# Mutating an antibody Fv against a LexA repressor DNA-binding domain-containing protein

The target is a LexA repressor DNA-binding domain-containing protein from the FCB group.

Target sequence: MATTLSEDEKTILRYMIDLEDRGSEWPPARRIVTGTAIGSLRVEALLSTLALRGFVAAHPNLDEDPRYSVTSSGRQTLFKGGS

Starting Fv, with heavy (HC) and light (LC) chains each numbered sequentially: VH: QVQLVQSGAEVKKPGSSVKVSCKASGGFSRINLIGWVRQAPGQGLEWVGSVVPLYGITNYARKFQGRVTITADKSSNIAYMELTSLRFEDTAVYYCARQDVSFVKVKSDVQRRITEVWGQGTTVTVSS VL: QSALTQPPSASGSPGQSVTISCTGTYNDIGGGNSVSWYQQHAGKVPKLMIFEVSRRQSGVPDRFSGSKSGNTASLTVSGLQAEDEADYYCSSFDQLDMTYVFGGGTKLTVL

The predicted pose of the binder on its target:
């Protein structure tokens, strides 16, 4: 019935992929908030569920802010589920 | 190490409700899931549902939709499962299980790592 | 949701290998679903052995391995030991709706 990715989830994934494809470091949540203009609480919740679903990886960071990347499964789901 | 301690055994009549608690010894993390699994006497494991405790996001097995409510109270580190309109076939041991997910870079790949802890189980008996 | 089909029993002698199957549909096993295997000794809580089809959980011996082909996942226990006698359950996690389903379980007997 419903798609597997909401519009906010697609926006987050596209932003992260764009950063990675340009050779940028993996972003912390605060950079995703700024770059997508999606609210901080919603970004945190979506990153959590995307990670649990296996579409995003949360990398530990020495300064305690995790950094996020898109998994191959996440890329497949975004592009396969239509643009 | 997180430990999960569940509430005690319950004896209930058909048509009533039960609310089982599951207390985590540590706080909830960003990327964790509390699942509920039951096992009727002599039977296999059956998934009931889950909650992402920090954000209250729930998913229920189709069989239980409409009868189950799973919640989490992050201030007390307790997750709850409430099952209503109890039937004899709801007699089972109800387990909570906590899964914490982390990610590790290995060579050029990212590997998902899981820590999973189970509560001791709560026996719910539905009888007249 | 659909149940995953496992043989109700399996057996082997010490030192042998035993394979337990777990069959579902494309939406349960064949697609991108994450398959896990649990071990449950009598009277004990279940223990996660394998996740993401083939990944061993920390502390699980190398002799436990998982694989998937088509709509069937398999758990292989090699070098069978007496303590491997237990019930084994597969489970499938649907990444799309964050739901789980278990197989009916297999009682493994060590002869």
């Amino acid at each position: 019935m419903a798609t597997t990715l909401s519009e906010d989830e697609k926006t987050i994934l596209r932003y992260m992929i764009d950063l990675e494809d340009r050779g940028s470091e993996w972003p912390p949540a605060r950079r995703i908030v700024t770059g997508t203009a999606i609210g901080s609480l919603r970004v945190e919740a979506l990153l959590s569920t995307l990670a649990l679903r296996g579409f995003v990886a949360a990398h530990p960071n020495l300064d305690e802010d995790p950094r996020y990347s898109v998994t191959s499964s996440g890329r497949q789901t975004l592009f396969k589920g239509g643009s | 190490q997180v430990q999960l301690v569940q509430s005690g055994a319950e004896v209930k009549k058909p048509g009533s409700s039960v609310k089982v608690s599951c207390k985590a010894s540590g706080g909830f993390s960003r990327i964790n899931l509390i699942g509920w699994v039951r096992q009727a006497p002599g039977q296999g494991l059956e998934w009931v549902g889950s909650v992402v405790p920090l954000y209250g996001i729930t998913n229920y097995a189709r069989k239980f939709q409409g009868r189950v409510t799973i919640t989490a109270d992050k201030s007390s580190n307790i997750a709850y499962m409430e099952l209503t309109s109890l039937r004899f076939e709801d007699t089972a041991v109800y387990y909570c299980a906590r899964q914490d997910v982390s990610f590790v870079k290995v060579k050029s790949d990212v590997q998902r790592r899981i820590t999973e802890v189970w509560g001791q189980g709560t026996t719910v008996t539905v009888s007249s | 949701q659909s149940a995953l089909t496992q043989p109700p029993s399996a057996s082997g002698s010490p030192g042998q290998s035993v394979t337990i199957s777990c069959t579902g549909t494309y939406n349960d096993i064949g697609g991108g679903n994450s398959v896990s295997w649990y071990q449950q000794h009598a009277g004990k809580v279940p223990k996660l052995m394998i996740f993401e089809v083939s990944r061993r959980q920390s502390g699980v011996p190398d002799r436990f391995s998982g694989s998937k082909s088509g709509n069937t996942a398999s758990l292989t226990v090699s070098g069978l030991q007496a303590e491997d006698e237990a019930d084994y359950y597969c489970s499938s996690f649907d990444q799309l709706d964050m739901t789980y389903v278990f197989g009916g379980g297999t009682k493994l007997t060590v002869l």

All structures and outcomes here are model predictions, and none has been checked by experiment.

## Trial 1: HC R112V

HC R112, in CDR-H3, hydrogen-bonds to the backbone of target L52 and is mutated to valine. Versus the starting design, this variant is probably a far weaker binder.

The model cannot place it reliably on the target. Valine has neither arginine's reach nor its side-chain donors, so losing that hydrogen bond is a likely cause. The starting design remains the running best.

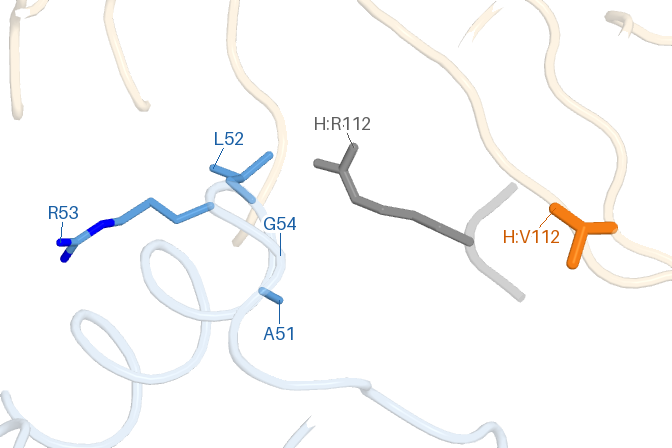
HC R112V laid onto the earlier pose near target A51, L52, R53 and G54, with the old side chain gray, the new one orange and the target blue. Throughout, dashed lines are the polar contacts of just the one model drawn; the text follows the consensus of the predictions, so the two can differ.

## Trial 2: HC I31W and HC F103R

HC I31 (CDR-H1) packs against target A51 and L52, while HC F103 (CDR-H3) rests on target A51, A57 and A58. Once tryptophan and arginine replace them, predicted binding becomes much weaker.

HC W31 spreads over target S48, A51, A58, P66 and Y68. HC R103 keeps target A57 and makes a backbone-to-backbone hydrogen bond with A58. However, the pose shifts, separating HC Y55 from target E44, HC I57 from T49 and HC V110 from H59. Either the added bulk or a charge on an alanine-rich patch could be responsible. Both mutations are dropped.

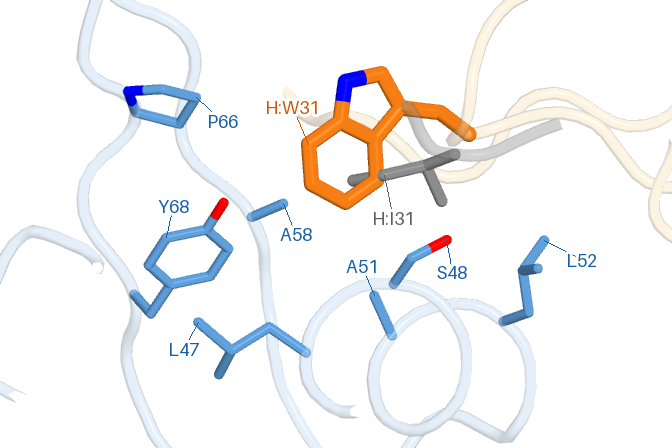
HC I31W with target S48, A51, L52, A58, P66 and Y68.

## Trial 3: LC F93Y

LC F93, in CDR-L3, lies against target R53, and the mutation adds a hydroxyl to its ring. Predicted affinity for the target: worsened.

LC Y93 only grazes target L52 and R53. The hydroxyl may be hard to accommodate without a hydrogen-bond partner, which would loosen the ring's packing. Phenylalanine stays.

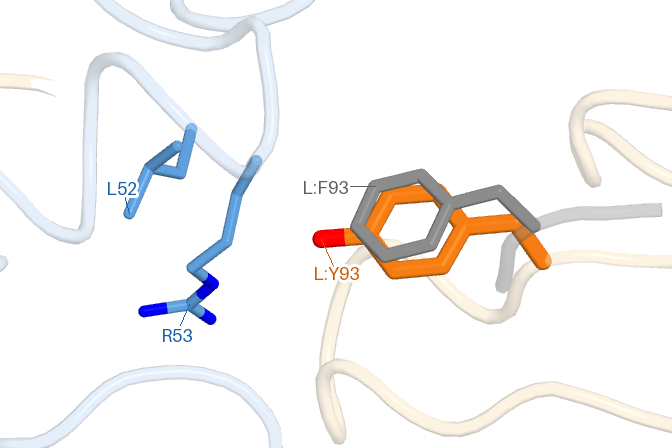
LC F93Y beside target L52 and R53.

## Trial 4: HC V52I and HC Y55F

Both positions are in CDR-H2. HC V52 touches target L52, and HC Y55 lies along the same helix at L41, E44, A45 and S48. If I had to sum up the prediction for this pair in a word, it'd be worse.

HC I52 reaches target T49 as well as L52, HC F55 lets go of target L41, and HC I57 loses target T49. The larger isoleucine may be displacing its neighbor, though this trial cannot separate the mutations. Neither is kept.

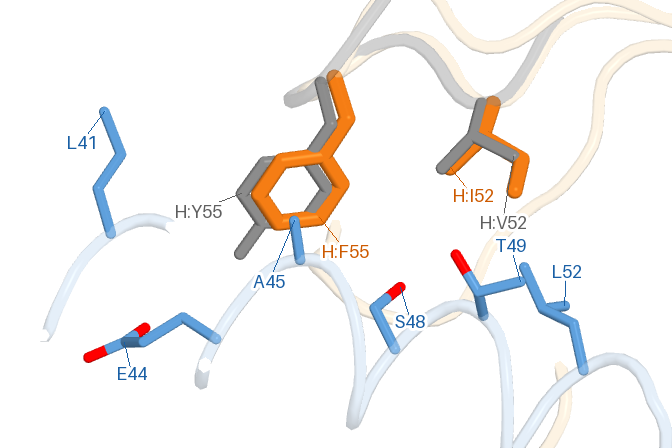
HC V52I and HC Y55F with target L41, E44, A45, S48, T49 and L52.

## Trial 5: HC I31L

HC I31, the CDR-H1 residue on target A51 and L52, becomes its isomer leucine. Swapped into the running best, this change is predicted to boost binding.

HC L31 only brushes target S48, A51 and L52, so the contacts don't explain the gain. Moving the branch point away from the backbone might let the loop settle more comfortably. This variant becomes the running best.

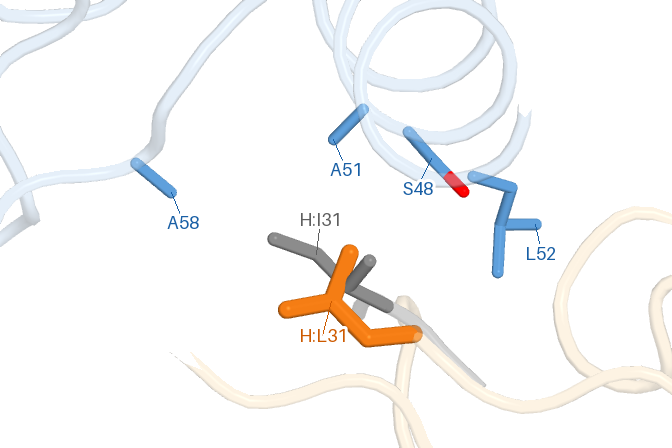
HC I31L near target S48, A51, L52 and A58.

## Trial 6: LC L96Y and LC M98I

In the running best, LC L96 packs on target T3 and F55, and its backbone hydrogen-bonds to R53. Its CDR-L3 neighbor LC M98 covers target T49, L52 and R53. What is modeled here is tyrosine and isoleucine in their places, and the pair appears to impair binding.

LC Y96 contacts target A2, T3 and F55 but lacks the hydrogen bond. LC I98 keeps target T49 and R53 but loses L52, perhaps because it is shorter and stiffer than methionine. Either loss could matter, and both mutations are discarded.

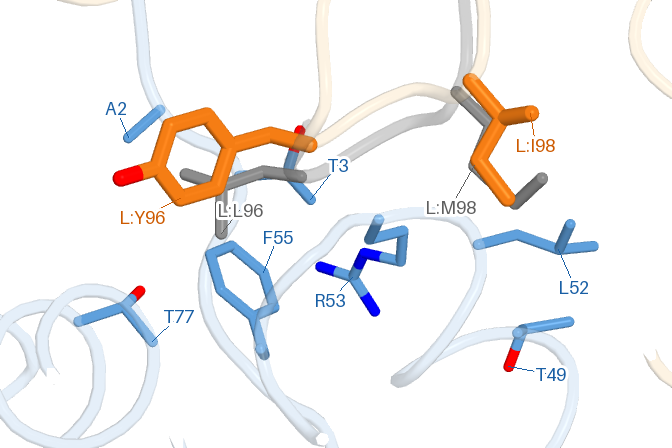
LC L96Y and LC M98I with target A2, T3, T49, L52, R53 and F55.

## Trial 7: HC Y55F

HC Y55, now touching target A45 and S48, loses its hydroxyl with no accompanying mutation. Versus the running best, the variant is probably an equally good binder.

HC F55 packs along target L41, E44, A45 and S48 without a clear benefit, so the hydroxyl seems dispensable. That points toward HC V52I as the trouble in trial 4, although the background differs. The running best keeps tyrosine.

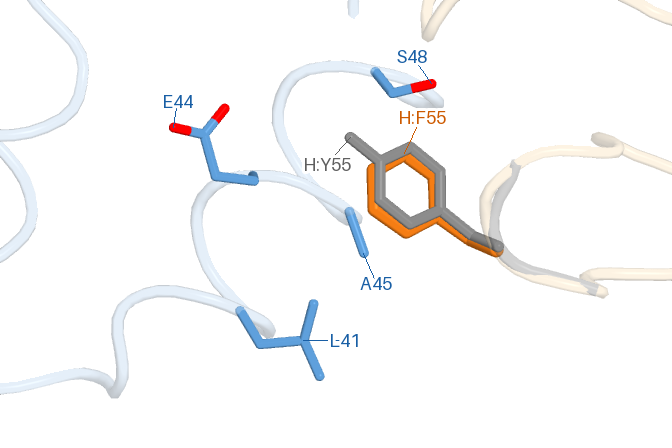
HC Y55F against target L41, E44, A45 and S48.

## Trial 8: HC L31R and HC F103I

HC L31 lightly touches target S48, A51 and L52, and HC F103 packs on target A51, A57 and A58. Once arginine and isoleucine are introduced, the Fv becomes a much weaker binder in the model.

No dependable pose emerges. Arginine brings charge to a mostly nonpolar spot, and isoleucine cannot cover the surface a phenyl ring does. As in trial 2, both positions change together, so blame is uncertain. The running best stands.

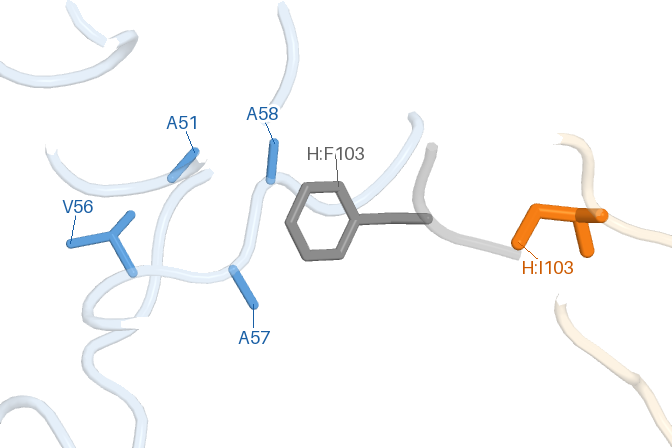
HC F103I laid onto the earlier pose near target A51, V56, A57 and A58.

## Trial 9: HC Y55Q and LC M98N

Polar amides replace HC Y55, on target A45 and S48, and LC M98, on target T49, L52 and R53. Predicted affinity for the target: sharply worsened.

The model finds no convincing arrangement for the complex. Both original residues lay nonpolar surface against the target helix, and amides, which are costly to strip of water, are probably poor substitutes. Neither is carried forward.

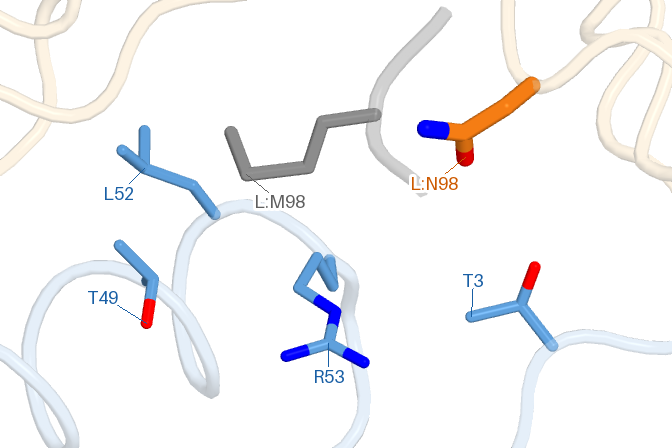
LC M98N laid onto the earlier pose near target T3, T49, L52 and R53.

## Trial 10: HC N32D, HC R112I and LC Y26L

HC N32 (CDR-H1) grazes target L52, and LC Y26 (CDR-L1) grazes target K80. HC R112 hydrogen-bonds to the backbone of target A51 and L52 and packs on G54. Summed up briefly, the prediction for these mutations is far worse.

The binding pose is unresolved. Given trial 1, removing the arginine is the leading suspect, since isoleucine cannot donate side-chain hydrogen bonds either. The other mutations may contribute, and all are dropped.

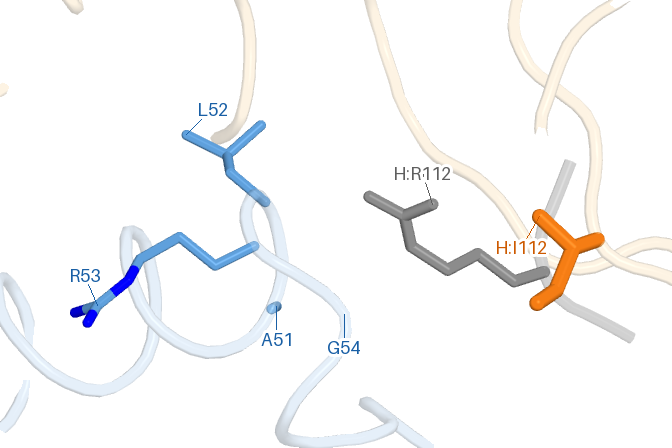
HC R112I laid onto the earlier pose near target A51, L52, R53 and G54.

## Trial 11: HC Y55W and HC R112V

HC Y55, on target A45 and S48, gains a larger ring, while valine replaces HC R112 and its bonds to the backbone of target A51 and L52. Swapped into the running best, the pair severely impairs modeled binding.

Again there is no trustworthy pose. HC R112V alone does as much in trial 1, so this says little about tryptophan, except that it provides no rescue. The running best is unchanged.

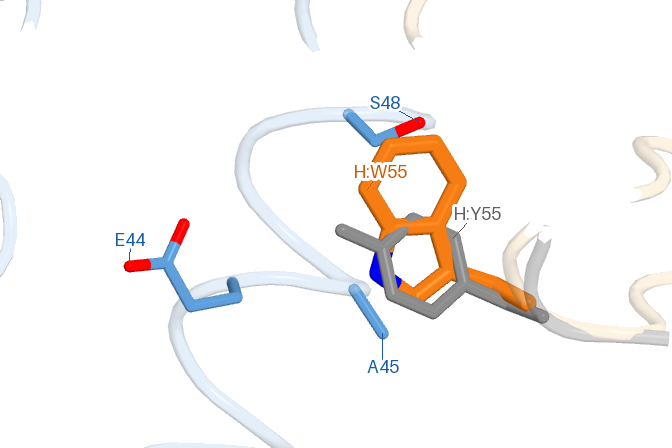
HC Y55W laid onto the earlier pose near target E44, A45 and S48.

## Trial 12: HC Y55V, LC F93W and LC L96D

HC Y55 sits on target A45 and S48, and LC F93 now just skims target L52 and R53. LC L96 contacts target T3 and F55, with a backbone hydrogen bond to R53. Modeled together, valine, tryptophan and aspartate at these positions appear to weaken binding greatly.

The Fv has no well-defined placement. Plausible causes include the missing ring at HC 55, crowding at LC 93 and a carboxylate against target F55. None is isolated, and none is kept.

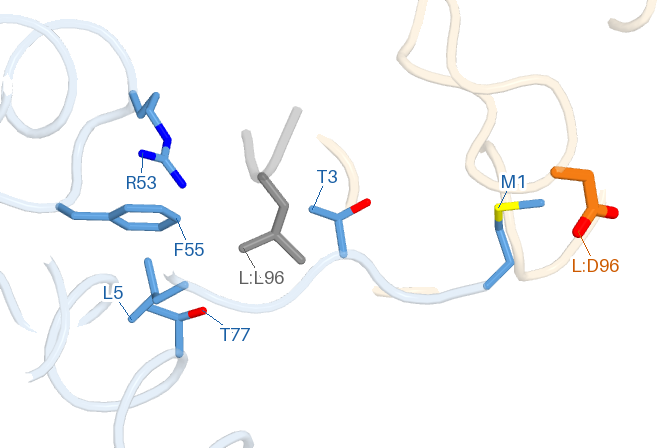
LC L96D laid onto the earlier pose near target T3, L5, R53, F55 and T77.

## Trial 13: HC L33T, HC V110F and LC L96F

HC L33 (CDR-H1) has no consistent target contact, and HC V110 (CDR-H3) touches target H59. LC L96 meets target T3, R53 and F55. Versus the running best, the combined variant is probably the stronger binder.

HC T33 grazes target L52, and HC F110 extends over target W26, A57 and H59. LC F96 packs on target T3, T4, F55 and T77, without the hydrogen bond to R53. Elsewhere, HC F103 picks up target V56, and HC D109 hydrogen-bonds to the side chain and backbone of target S72.

Broader packing against the target's own aromatic residues is a reasonable explanation, but no single mutation can take the credit. The result also suggests that the hydrogen bond lost in trial 6 is not essential. This is the new running best.

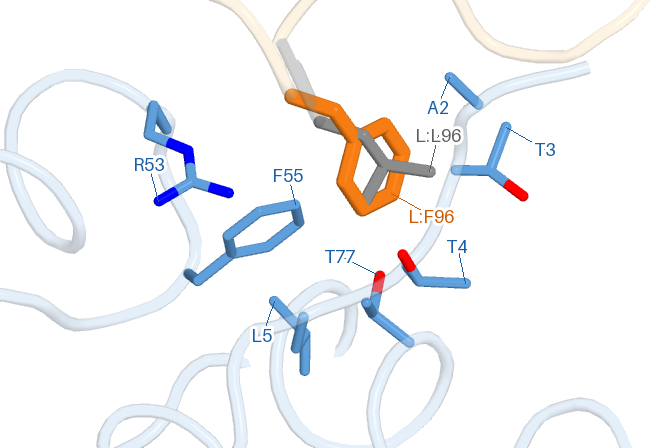
LC L96F with target T3, T4, R53, F55 and T77.

## Trial 14: HC N32Q and LC N27G

HC N32 brushes target L52, while LC N27 (CDR-L1) makes no lasting contact. Once glutamine and glycine are introduced, predicted binding is neither tighter nor weaker.

HC Q32 still only brushes target L52, and LC G27 remains uninvolved. HC L31 gains packing on target A58, to no evident advantage. Both positions seem peripheral, and the mutations are not retained.

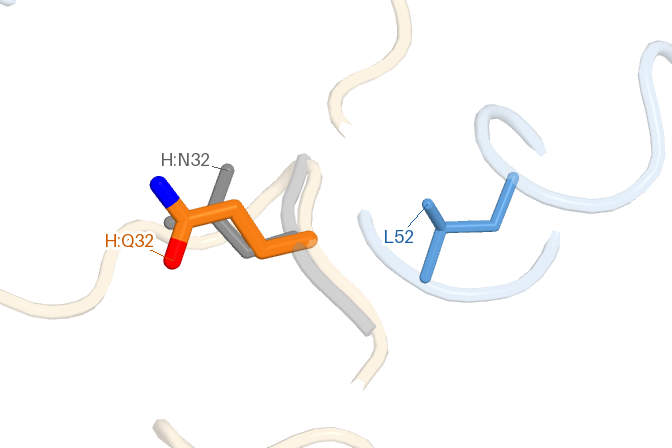
HC N32Q beside target L52.

## Trial 15: HC Y55F and LC G31R

HC Y55 currently packs on target E44, A45 and S48, and LC G31 (CDR-L1) has no stable target contact. They become phenylalanine and arginine. Predicted affinity for the target: improved.

HC F55 keeps the same partners, and LC R31 only grazes target M1, so the contacts offer little explanation. HC Y55F alone is neutral in trial 7, which hints at the arginine, but the background has since changed. Both mutations join the running best.

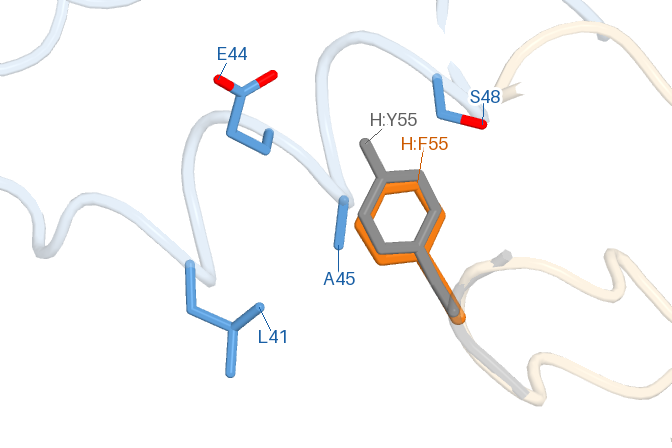
HC Y55F along target L41, E44, A45 and S48.

## What the predictions favor for this target

The best design overall comes from trial 15 and carries HC I31L, L33T, Y55F and V110F, plus LC G31R and L96F. It is predicted to bind far better than the starting Fv, with a confidently modeled interface.

Final sequence: VH: QVQLVQSGAEVKKPGSSVKVSCKASGGFSRLNTIGWVRQAPGQGLEWVGSVVPLFGITNYARKFQGRVTITADKSSNIAYMELTSLRFEDTAVYYCARQDVSFVKVKSDFQRRITEVWGQGTTVTVSS VL: QSALTQPPSASGSPGQSVTISCTGTYNDIGRGNSVSWYQQHAGKVPKLMIFEVSRRQSGVPDRFSGSKSGNTASLTVSGLQAEDEADYYCSSFDQFDMTYVFGGGTKLTVL

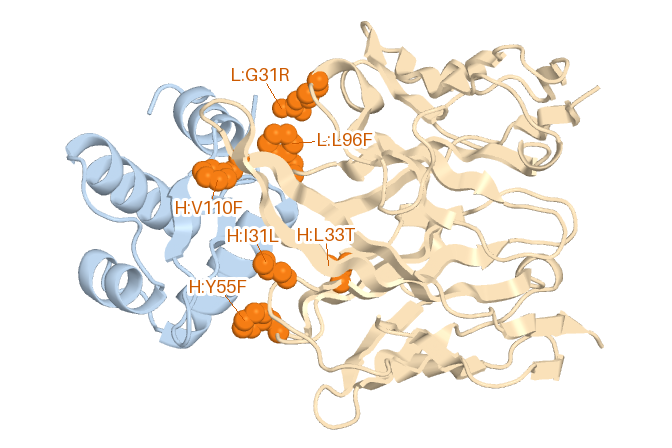
The whole final complex, with the target pale blue, the binder pale orange and side chains that differ from the start as orange spheres.

The predictions favor nonpolar cover for the target helix from E44 to R53. HC V52, HC V101 and LC M98 gather around target L52, HC I57 meets T49, and phenylalanine or tyrosine suits HC 55. Leucine is preferred to isoleucine at HC 31, and phenylalanine to tyrosine at LC 93.

Beyond the helix, the favored design uses phenyl rings: HC F103 on target A51 and V56 to A58, HC F110 on target W26, A57 and H59, and LC F96 on target F55.

Among polar contacts, arginine at HC 112, bonded to the backbone of target L52, has the strongest support. The model also shows HC R30 forming a salt bridge with target E44, HC D109 bonding to target S72, and LC Q95 bonding to target R53 and S73, though no trial mutates them.

Above all, the predictions argue against an aliphatic residue at HC 112. They also discourage charged or amide side chains at the packing positions HC 31, 55 and 103 and LC 96 and 98, and extra bulk at HC 31 or 52, although that evidence comes only from combined mutations.